A Minibinder for an Exposed Strand of Rpo5

How does a small helical protein hold on to a surface where oily side chains, charges and bare backbone lie side by side? That is the problem posed by our target, the archaeal DNA-directed RNA polymerase subunit Rpo5. Covering its nonpolar groups releases water, but any polar group buried along the way needs a new partner.

Here is the target sequence: MFTKTKSQLEKPKMSIKKHNLVPKHTLLTDKQKEKLLADLHVTIKELPKIRLSDSAIQPLEAKSNDIIKISRESRSAGNSVYYRIVIE

And here is the starting design, a minibinder of 75 residues: SKREAYLRLFLRDPEALRRFLRSNGFSSDEIEAIEFFFNKARNAFSSDEEKVRRLLRIARELGLMRALLRAIESQ

Backbone model:
Amino acid sequence: MFTKTKSQLEKPKMSIKKHNLVPKHTLLTDKQKEKLLADLHVTIKELPKIRLSDSAIQPLEAKSNDIIKISRESRSAGNSVYYRIVIE
Amino acid sequence: SKREAYLRLFLRDPEALRRFLRSNGFSSDEIEAIEFFFNKARNAFSSDEEKVRRLLRIARELGLMRALLRAIESQ
């Protein structure tokens, strides 16, 4: 049993290597939301949506009309940042 | 340009866009987000030139759209 958990000590290749497999979800502040919409020249209706019930944002305790920043760390593919507006 | 040619193709052929994104390792959520911007451009403008200009403008500010352009340039 514990020698098999040595496989755990090998660190799953995914956790060491996969640097961009698990996207990070963060909640924007109101100031960041205003800046984003201005910089992109879009209204909130022009962003893709994410439901409040989505498990990816549940820990953030978001509210309707909040904006979620979704990002992957990636050196090879470059910055993979995008945003979704929370809907009920 | 190569970017513009591909963007015009993807504006006219949504299935080509989806196949391209799957082939280039974009996740389902990323594909949906990219498709959202293509649909918005299709609905907002009648000319391909305006649609392409909108998508390129968004790519200046949005990393996911830049990733699409990099995938195109890799072809």
């Amino acid at each position: 049993m514990f020698t098999k958990t040595k496989s755990q000590l090998e660190k799953p290749k995914m956790s060491i290597k996969k640097h961009n497999l698990v996207p990070k979800h963060t909640l924007l502040t109101d100031k960041q939301k205003e800046k984003l919409l201005a910089d992109l020249h879009v209204t909130i209706k022009e962003l893709p949506k994410i439901r409040l019930s989505d498990s990816a944002i549940q820990p953030l305790e978001a509210k309707s009309n909040d904006i979620i920043k979704i990002s992957r760390e990636s050196r090879s593919a470059g910055n993979s940042v995008y945003y979704r507006i929370v809907i009920e | 340009s190569k970017r513009e040619a591909y963007l015009r193709l993807f504006l006219r052929d949504p299935e080509a866009l989806r196949r391209f994104l799957r082939s280039n390792g974009f996740s389902s959520d990323e594909i949906e987000a990219i498709e959202f911007f293509f649909n918005k451009a299709r609905n907002a403008f009648s000319s391909d030139e305006e649609k392409v200009r909108r998508l390129l403008r968004i790519a200046r500010e949005l990393g996911l759209m830049r990733a699409l352009l990099r995938a195109i340039e890799s072809q």

Nothing here is measured in an experiment; the structures and the effects on binding are all computed predictions.

In the starting model, the binder's third helix lays A33, F36 and F37 against target P48, while binder E30 and E32 form salt bridges with target R72 and R84, respectively. The fourth helix brings binder R57 and E61 up to target L40. Binder L62, in a loop, rests on target Y82 and Y83, and at the start of the fifth helix, binder G63 and L64 make backbone hydrogen bonds to V81 in a target strand. A script chooses the replacements, and each variant is built on the best design so far, the current lead, and compared with it.

We begin with A33N in the third helix, which is computed to be strongly unfavorable. Alanine fits its methyl group against target P48 and Y82, whereas with asparagine the binder cannot be placed reliably on the target. A larger, polar amide probably finds too little room and too few partners between those rings. We keep the starting design.

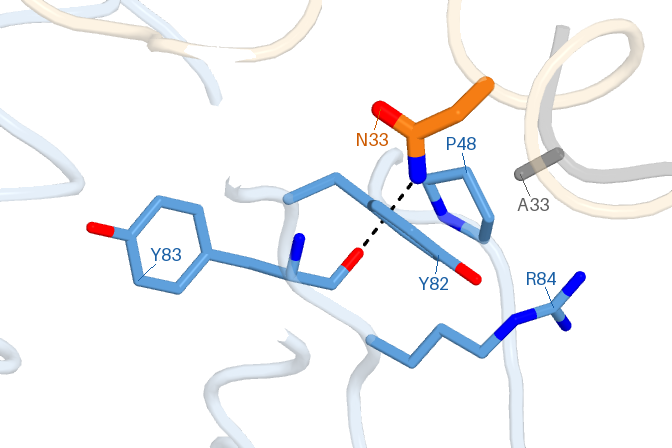
Binder A33N is shown with the old side chain in gray, the new one in orange, and target P48, Y82, Y83 and R84 in blue. Only one of the repeated predictions is pictured each time, with dashes for its possible hydrogen bonds; the discussion ignores those that don't recur across predictions.

R70T, in the fifth helix, outperforms the starting design in silico. Arginine only grazes the target loop at A77, G78 and N79, and threonine retains just a light touch on A77. No new contact explains the gain, though a long, flexible cation with no acidic partner may be a burden here. This variant becomes the current lead.

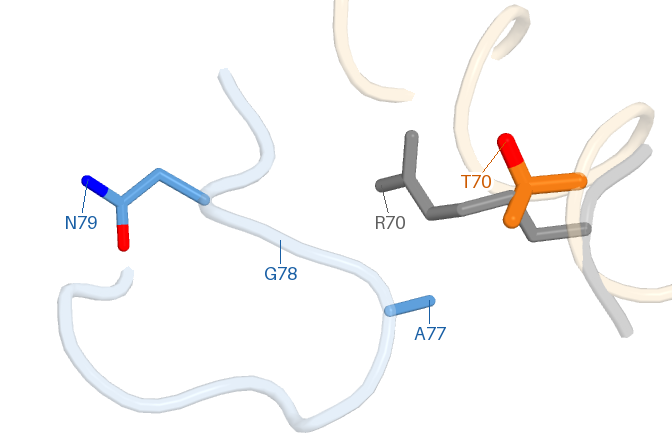
Binder R70T appears beside target A77, G78 and N79.

Next comes E61D in the fourth helix, and it underperforms in silico. Glutamate lies against target D39 and L40, despite sharing the negative charge of D39. Aspartate, one methylene shorter, hardly reaches either residue. The replacement seems to give up packing while keeping the charge, so glutamate stays.

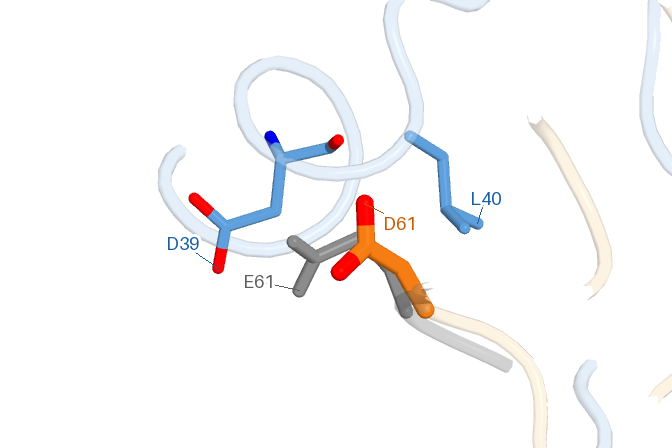
The view shows binder E61D with target D39 and L40.

Pairing E32W in the third helix with R57G in the fourth is computed to be highly unfavorable. In the current lead, binder E32 forms a salt bridge with target R84, while binder R57 hydrogen-bonds to the backbone of target L40 and leans on H41. The variant has no dependable bound arrangement. Neither new residue can reproduce the old chemistry, but we cannot divide the blame, and both are dropped.

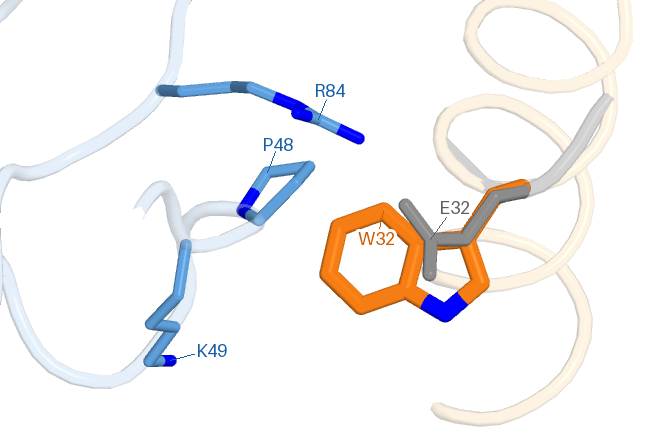
Binder E32W is drawn with target P48, K49 and R84.

With F37M and R57M together, the design underperforms by a wide margin in silico. The ring of binder F37 normally meets target P48, and binder R57 engages target L40 and H41; with the two methionines, the position of the binder becomes uncertain. Methionine offers neither a flat aromatic face nor a side-chain hydrogen-bond donor, so either loss could matter. The current lead stands.

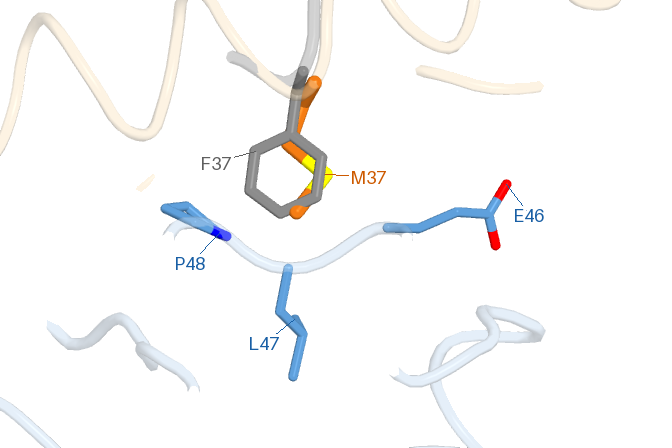
Target E46, L47 and P48 accompany binder F37M.

K40D, farther along the third helix, is computed to be very unfavorable. Lysine only brushes target K45 and E46, yet with aspartate no trustworthy complex emerges. Such light contact does not explain so large an effect. One possibility is repulsion from target E46, since charges act without touching. Lysine is retained.

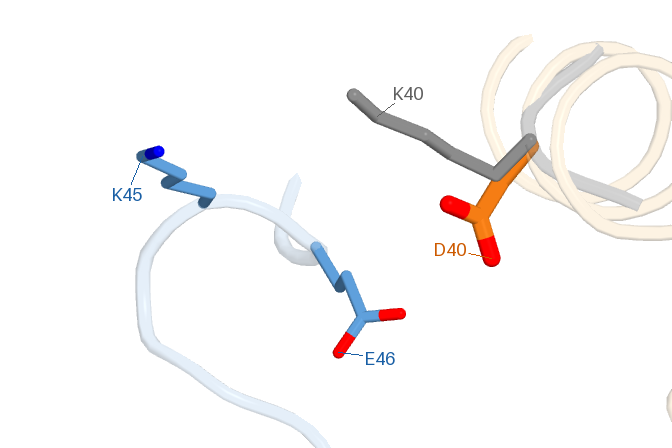
Binder K40D, laid onto the earlier design's pose, is shown near target K45 and E46.

Shortening an acid in the third helix, E30D, gives a variant that greatly underperforms in silico. In the current lead, this glutamate forms salt bridges with target R72 and R75, hydrogen-bonds to S80 and lies against Y82. With aspartate, the model settles on no convincing placement. Because the charge is unchanged, reach is the likely issue, and we stay with glutamate.

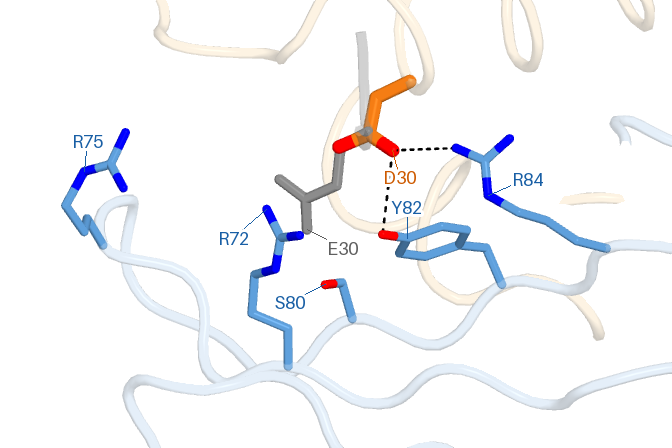
Binder E30D is seen among target R72, R75, S80, Y82 and R84.

At the start of the fifth helix, L64Y is computed to be sharply unfavorable. Leucine sits against target Y82 while its backbone pairs with that of target V81. The tyrosine variant cannot be positioned with any assurance. Its rigid ring may fit poorly where the two backbones must come so close, and it is set aside.

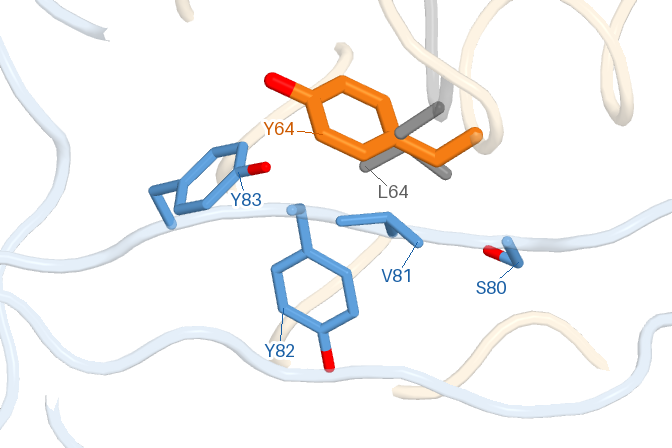
This view of binder L64Y includes target S80, V81, Y82 and Y83.

Back in the third helix, F36I underperforms heavily in silico. Phenylalanine spans target E46, L47 and P48, but isoleucine reaches only P48. Elsewhere, binder F37 leaves target P48, binder R54 loses a salt bridge to target E46, and binder D29 trades its backbone hydrogen bond to target R84 for a salt bridge. Being hydrophobic is apparently not enough; the broad ring may help seat the whole helix. Phenylalanine remains.

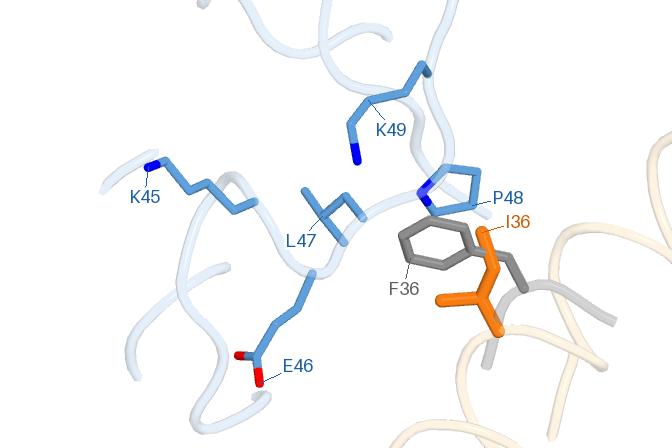
Binder F36I is displayed with the target stretch from K45 to K49.

The combination of E32N and L64A is computed to be strongly unfavorable. It removes the charge that pairs with target R84 and trims the side chain that covers target Y82, and no reliable bound structure results. Either change could plausibly loosen the interface, but this variant does not separate them. Neither is carried forward.

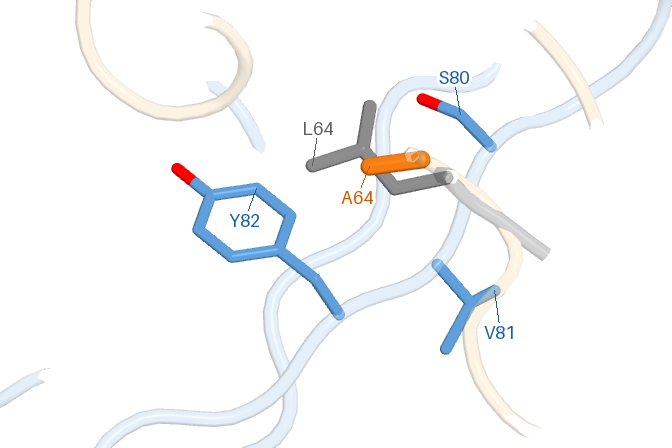
Binder L64A, overlaid on the earlier design's pose, appears with target S80, V81 and Y82.

Now take R54F in the fourth helix, which underperforms the current lead in silico. Arginine makes a salt bridge with target E46, whereas phenylalanine finds no lasting contact with the target. We appear to lose a charge pair and get no packing in return, so arginine keeps its place.

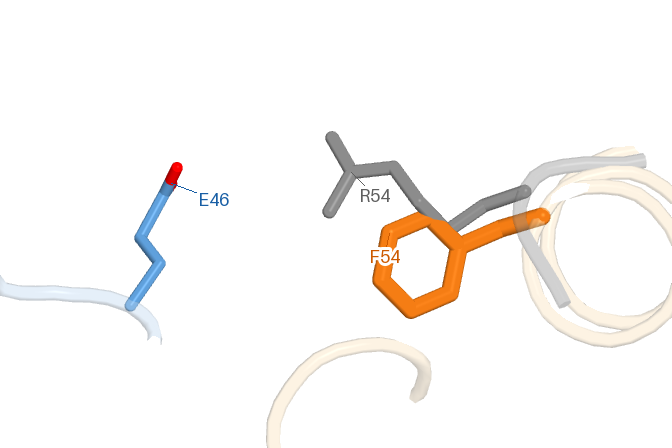
Binder R54F is pictured with target E46.

Two replacements in the fifth helix, G63T and T70F, are together computed to be very unfavorable. Glycine's backbone-to-backbone hydrogen bond with target V81 gives way to a bond from threonine to that same target backbone. Phenylalanine, meanwhile, presses on target A77, which binder T70 only skimmed. A branched residue may distort the close approach at position 63, or the ring may crowd the target loop; the contacts do not settle it. The pair is discarded.

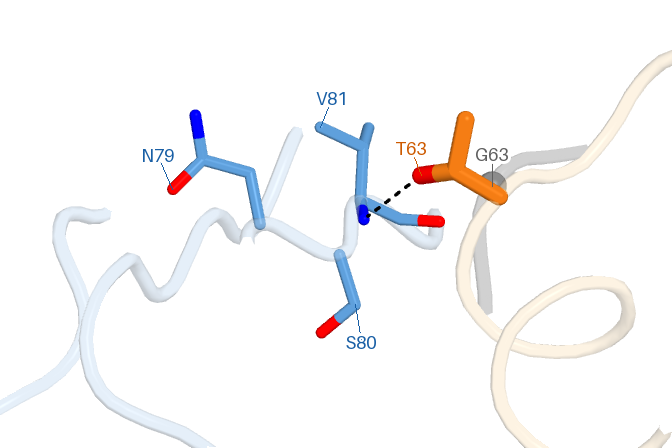
Binder G63T is shown alongside target N79, S80 and V81.

The F36Q variant underperforms by a long way in silico. The aromatic cover over target E46, L47 and P48 is gone, and the prediction offers no credible docking. A flexible, polar side chain is presumably a poor substitute for the ring. With both isoleucine and glutamine falling short, we keep phenylalanine.

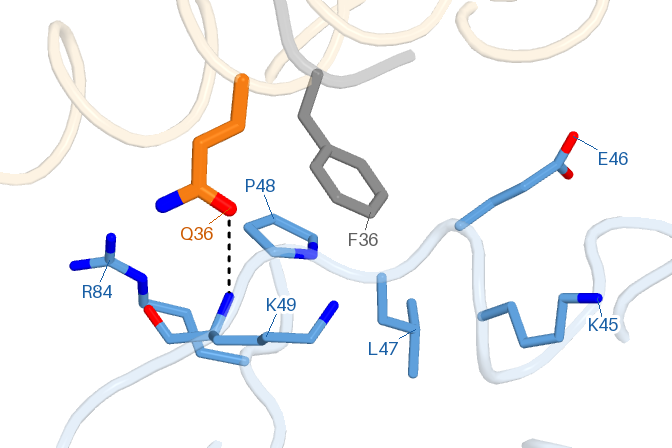
Binder F36Q is drawn with target K45 through K49 and R84.

Making A33T and L64V at once is computed to be highly unfavorable. Threonine keeps alanine's contact with target Y82 but loses P48, while valine preserves leucine's contacts with target V81 and Y82. The binder shifts as a whole: its F36 leaves target L47, and its F37 moves from target P48 to V42. Binder D29 exchanges its backbone bond to target R84 for a salt bridge and comes against target Y82. Both new residues branch close to the backbone, and either might unseat the helices. We keep neither.

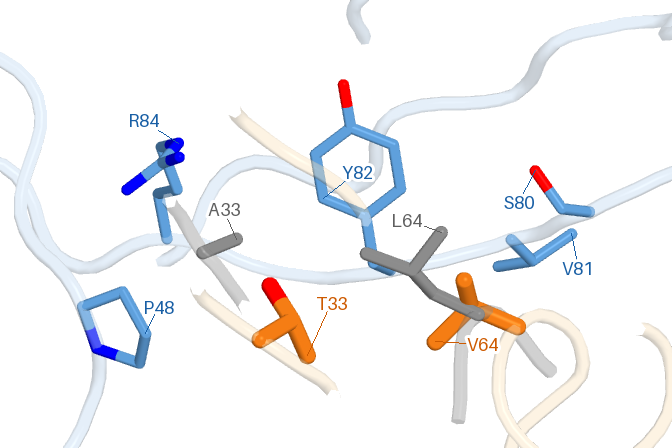
Binder L64V and A33T appear with target P48, S80, V81, Y82 and R84.

On its own, L64E markedly underperforms in silico. Glutamate still touches target Y82 and even gains a salt bridge with target R84, but the backbone bond to target V81 disappears. Binder K40, R54 and L62 pick up packing on target E46, V42 and L40, respectively. Against that, binder G25 and E30 lose their bonds to target R72, and binder D29 loses its backbone bond to target R84. The new charge pair seems to come at the expense of a better network, so leucine stays.

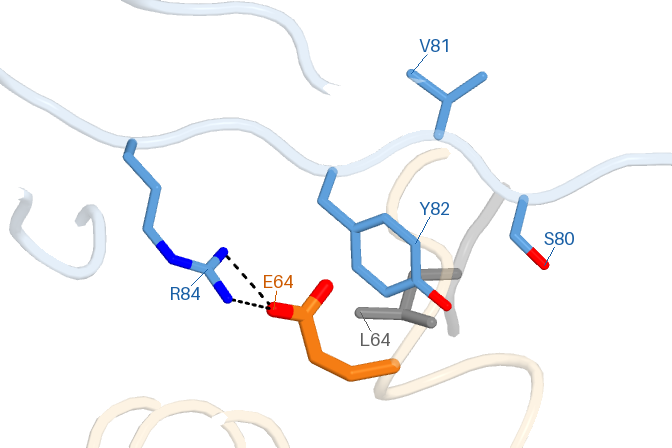
Target S80, V81, Y82 and R84 are shown around binder L64E.

In the fourth helix, R57S is computed to be strongly unfavorable. Arginine reaches the backbone of target L40 and rests on H41, while serine makes no consistent contact. The salt bridge from binder R54 to target E46 goes as well. Here position 57 is changed alone, which gives us firmer grounds to infer that its long hydrogen-bond donor matters. The current lead is unchanged.

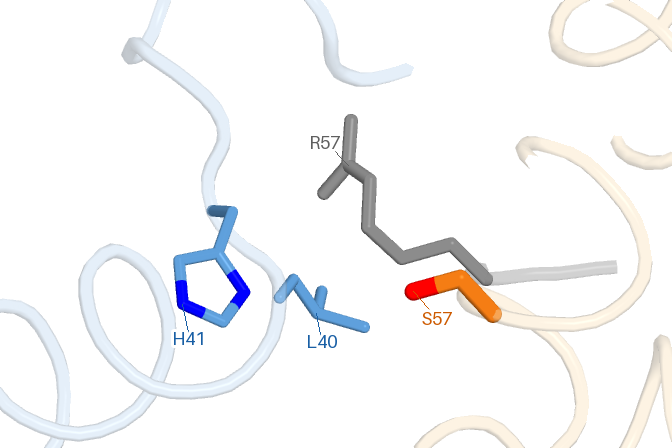
Binder R57S is viewed with target L40 and H41.

D29A in the third helix, combined with G63P in the fifth, outperforms the current lead in silico. Alanine keeps the hydrogen bond to target R84, since that bond uses the binder's backbone. Proline, which has no amide hydrogen, gives up glycine's bond to target V81 and nestles against that residue instead. Alanine generally suits helices, and proline often suits their first turn, so either could be helping. Both go into the new current lead.

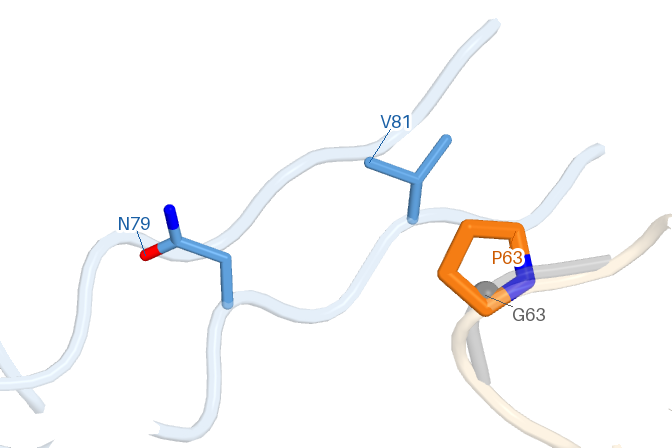
Binder G63P is shown next to target N79 and V81.

A67L, in the fifth helix, is computed to be favorable. Alanine has no persistent contact with the target, whereas leucine reaches target A77 and S80. The longer nonpolar side chain probably fills unused space at the edge of the interface, and it is kept.

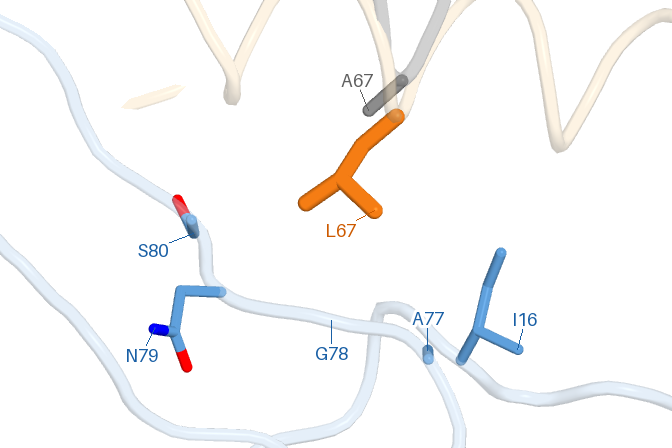
Binder A67L is drawn with target I16, A77, G78, N79 and S80.

That variant is the best overall, carrying D29A, G63P, A67L and R70T. It far outperforms the starting design in silico, and its interface is predicted with confidence.

Its sequence is: SKREAYLRLFLRDPEALRRFLRSNGFSSAEIEAIEFFFNKARNAFSSDEEKVRRLLRIARELPLMRLLLTAIESQ

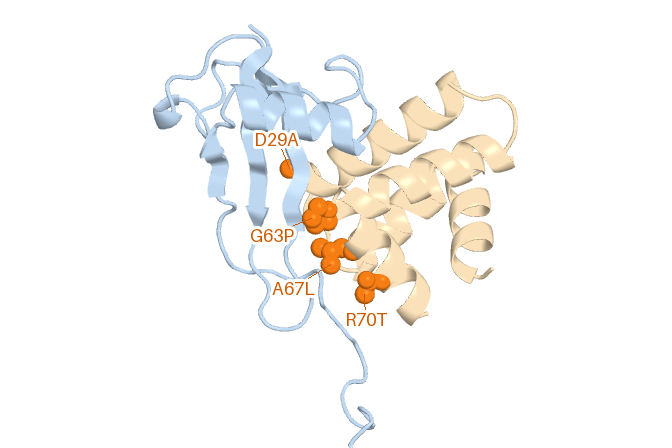
The whole final complex shows the target in pale blue and the binder in pale orange, with side chains that differ from the start as orange spheres.

So what does this target want? The predictions favor a closely fitted nonpolar center over target P48 and Y82, with a small alanine at binder position 33, an aromatic ring at 36 and leucine at 64, whose backbone pairs with target V81. Binder F37 and L62 complete that patch, although neither is tested alone. At the edge, they favor leucine at binder position 67 and threonine over arginine at 70, along with alanine at 29 and proline at 63 as a pair.

Around that center, the predictions favor long charged side chains: binder E30 reaching target R72 and S80, binder R54 meeting target E46, binder E61 lying on target L40, and binder R57, which in the final model hydrogen-bonds to target H41. Binder E32 pairs with target R84, though its support comes only from double replacements. They argue against shortening the acids at binder positions 30 and 61, removing the arginines at 54 and 57, placing an acid at 40 or 64, and putting polar or differently shaped side chains into the nonpolar center, even when new contacts appear.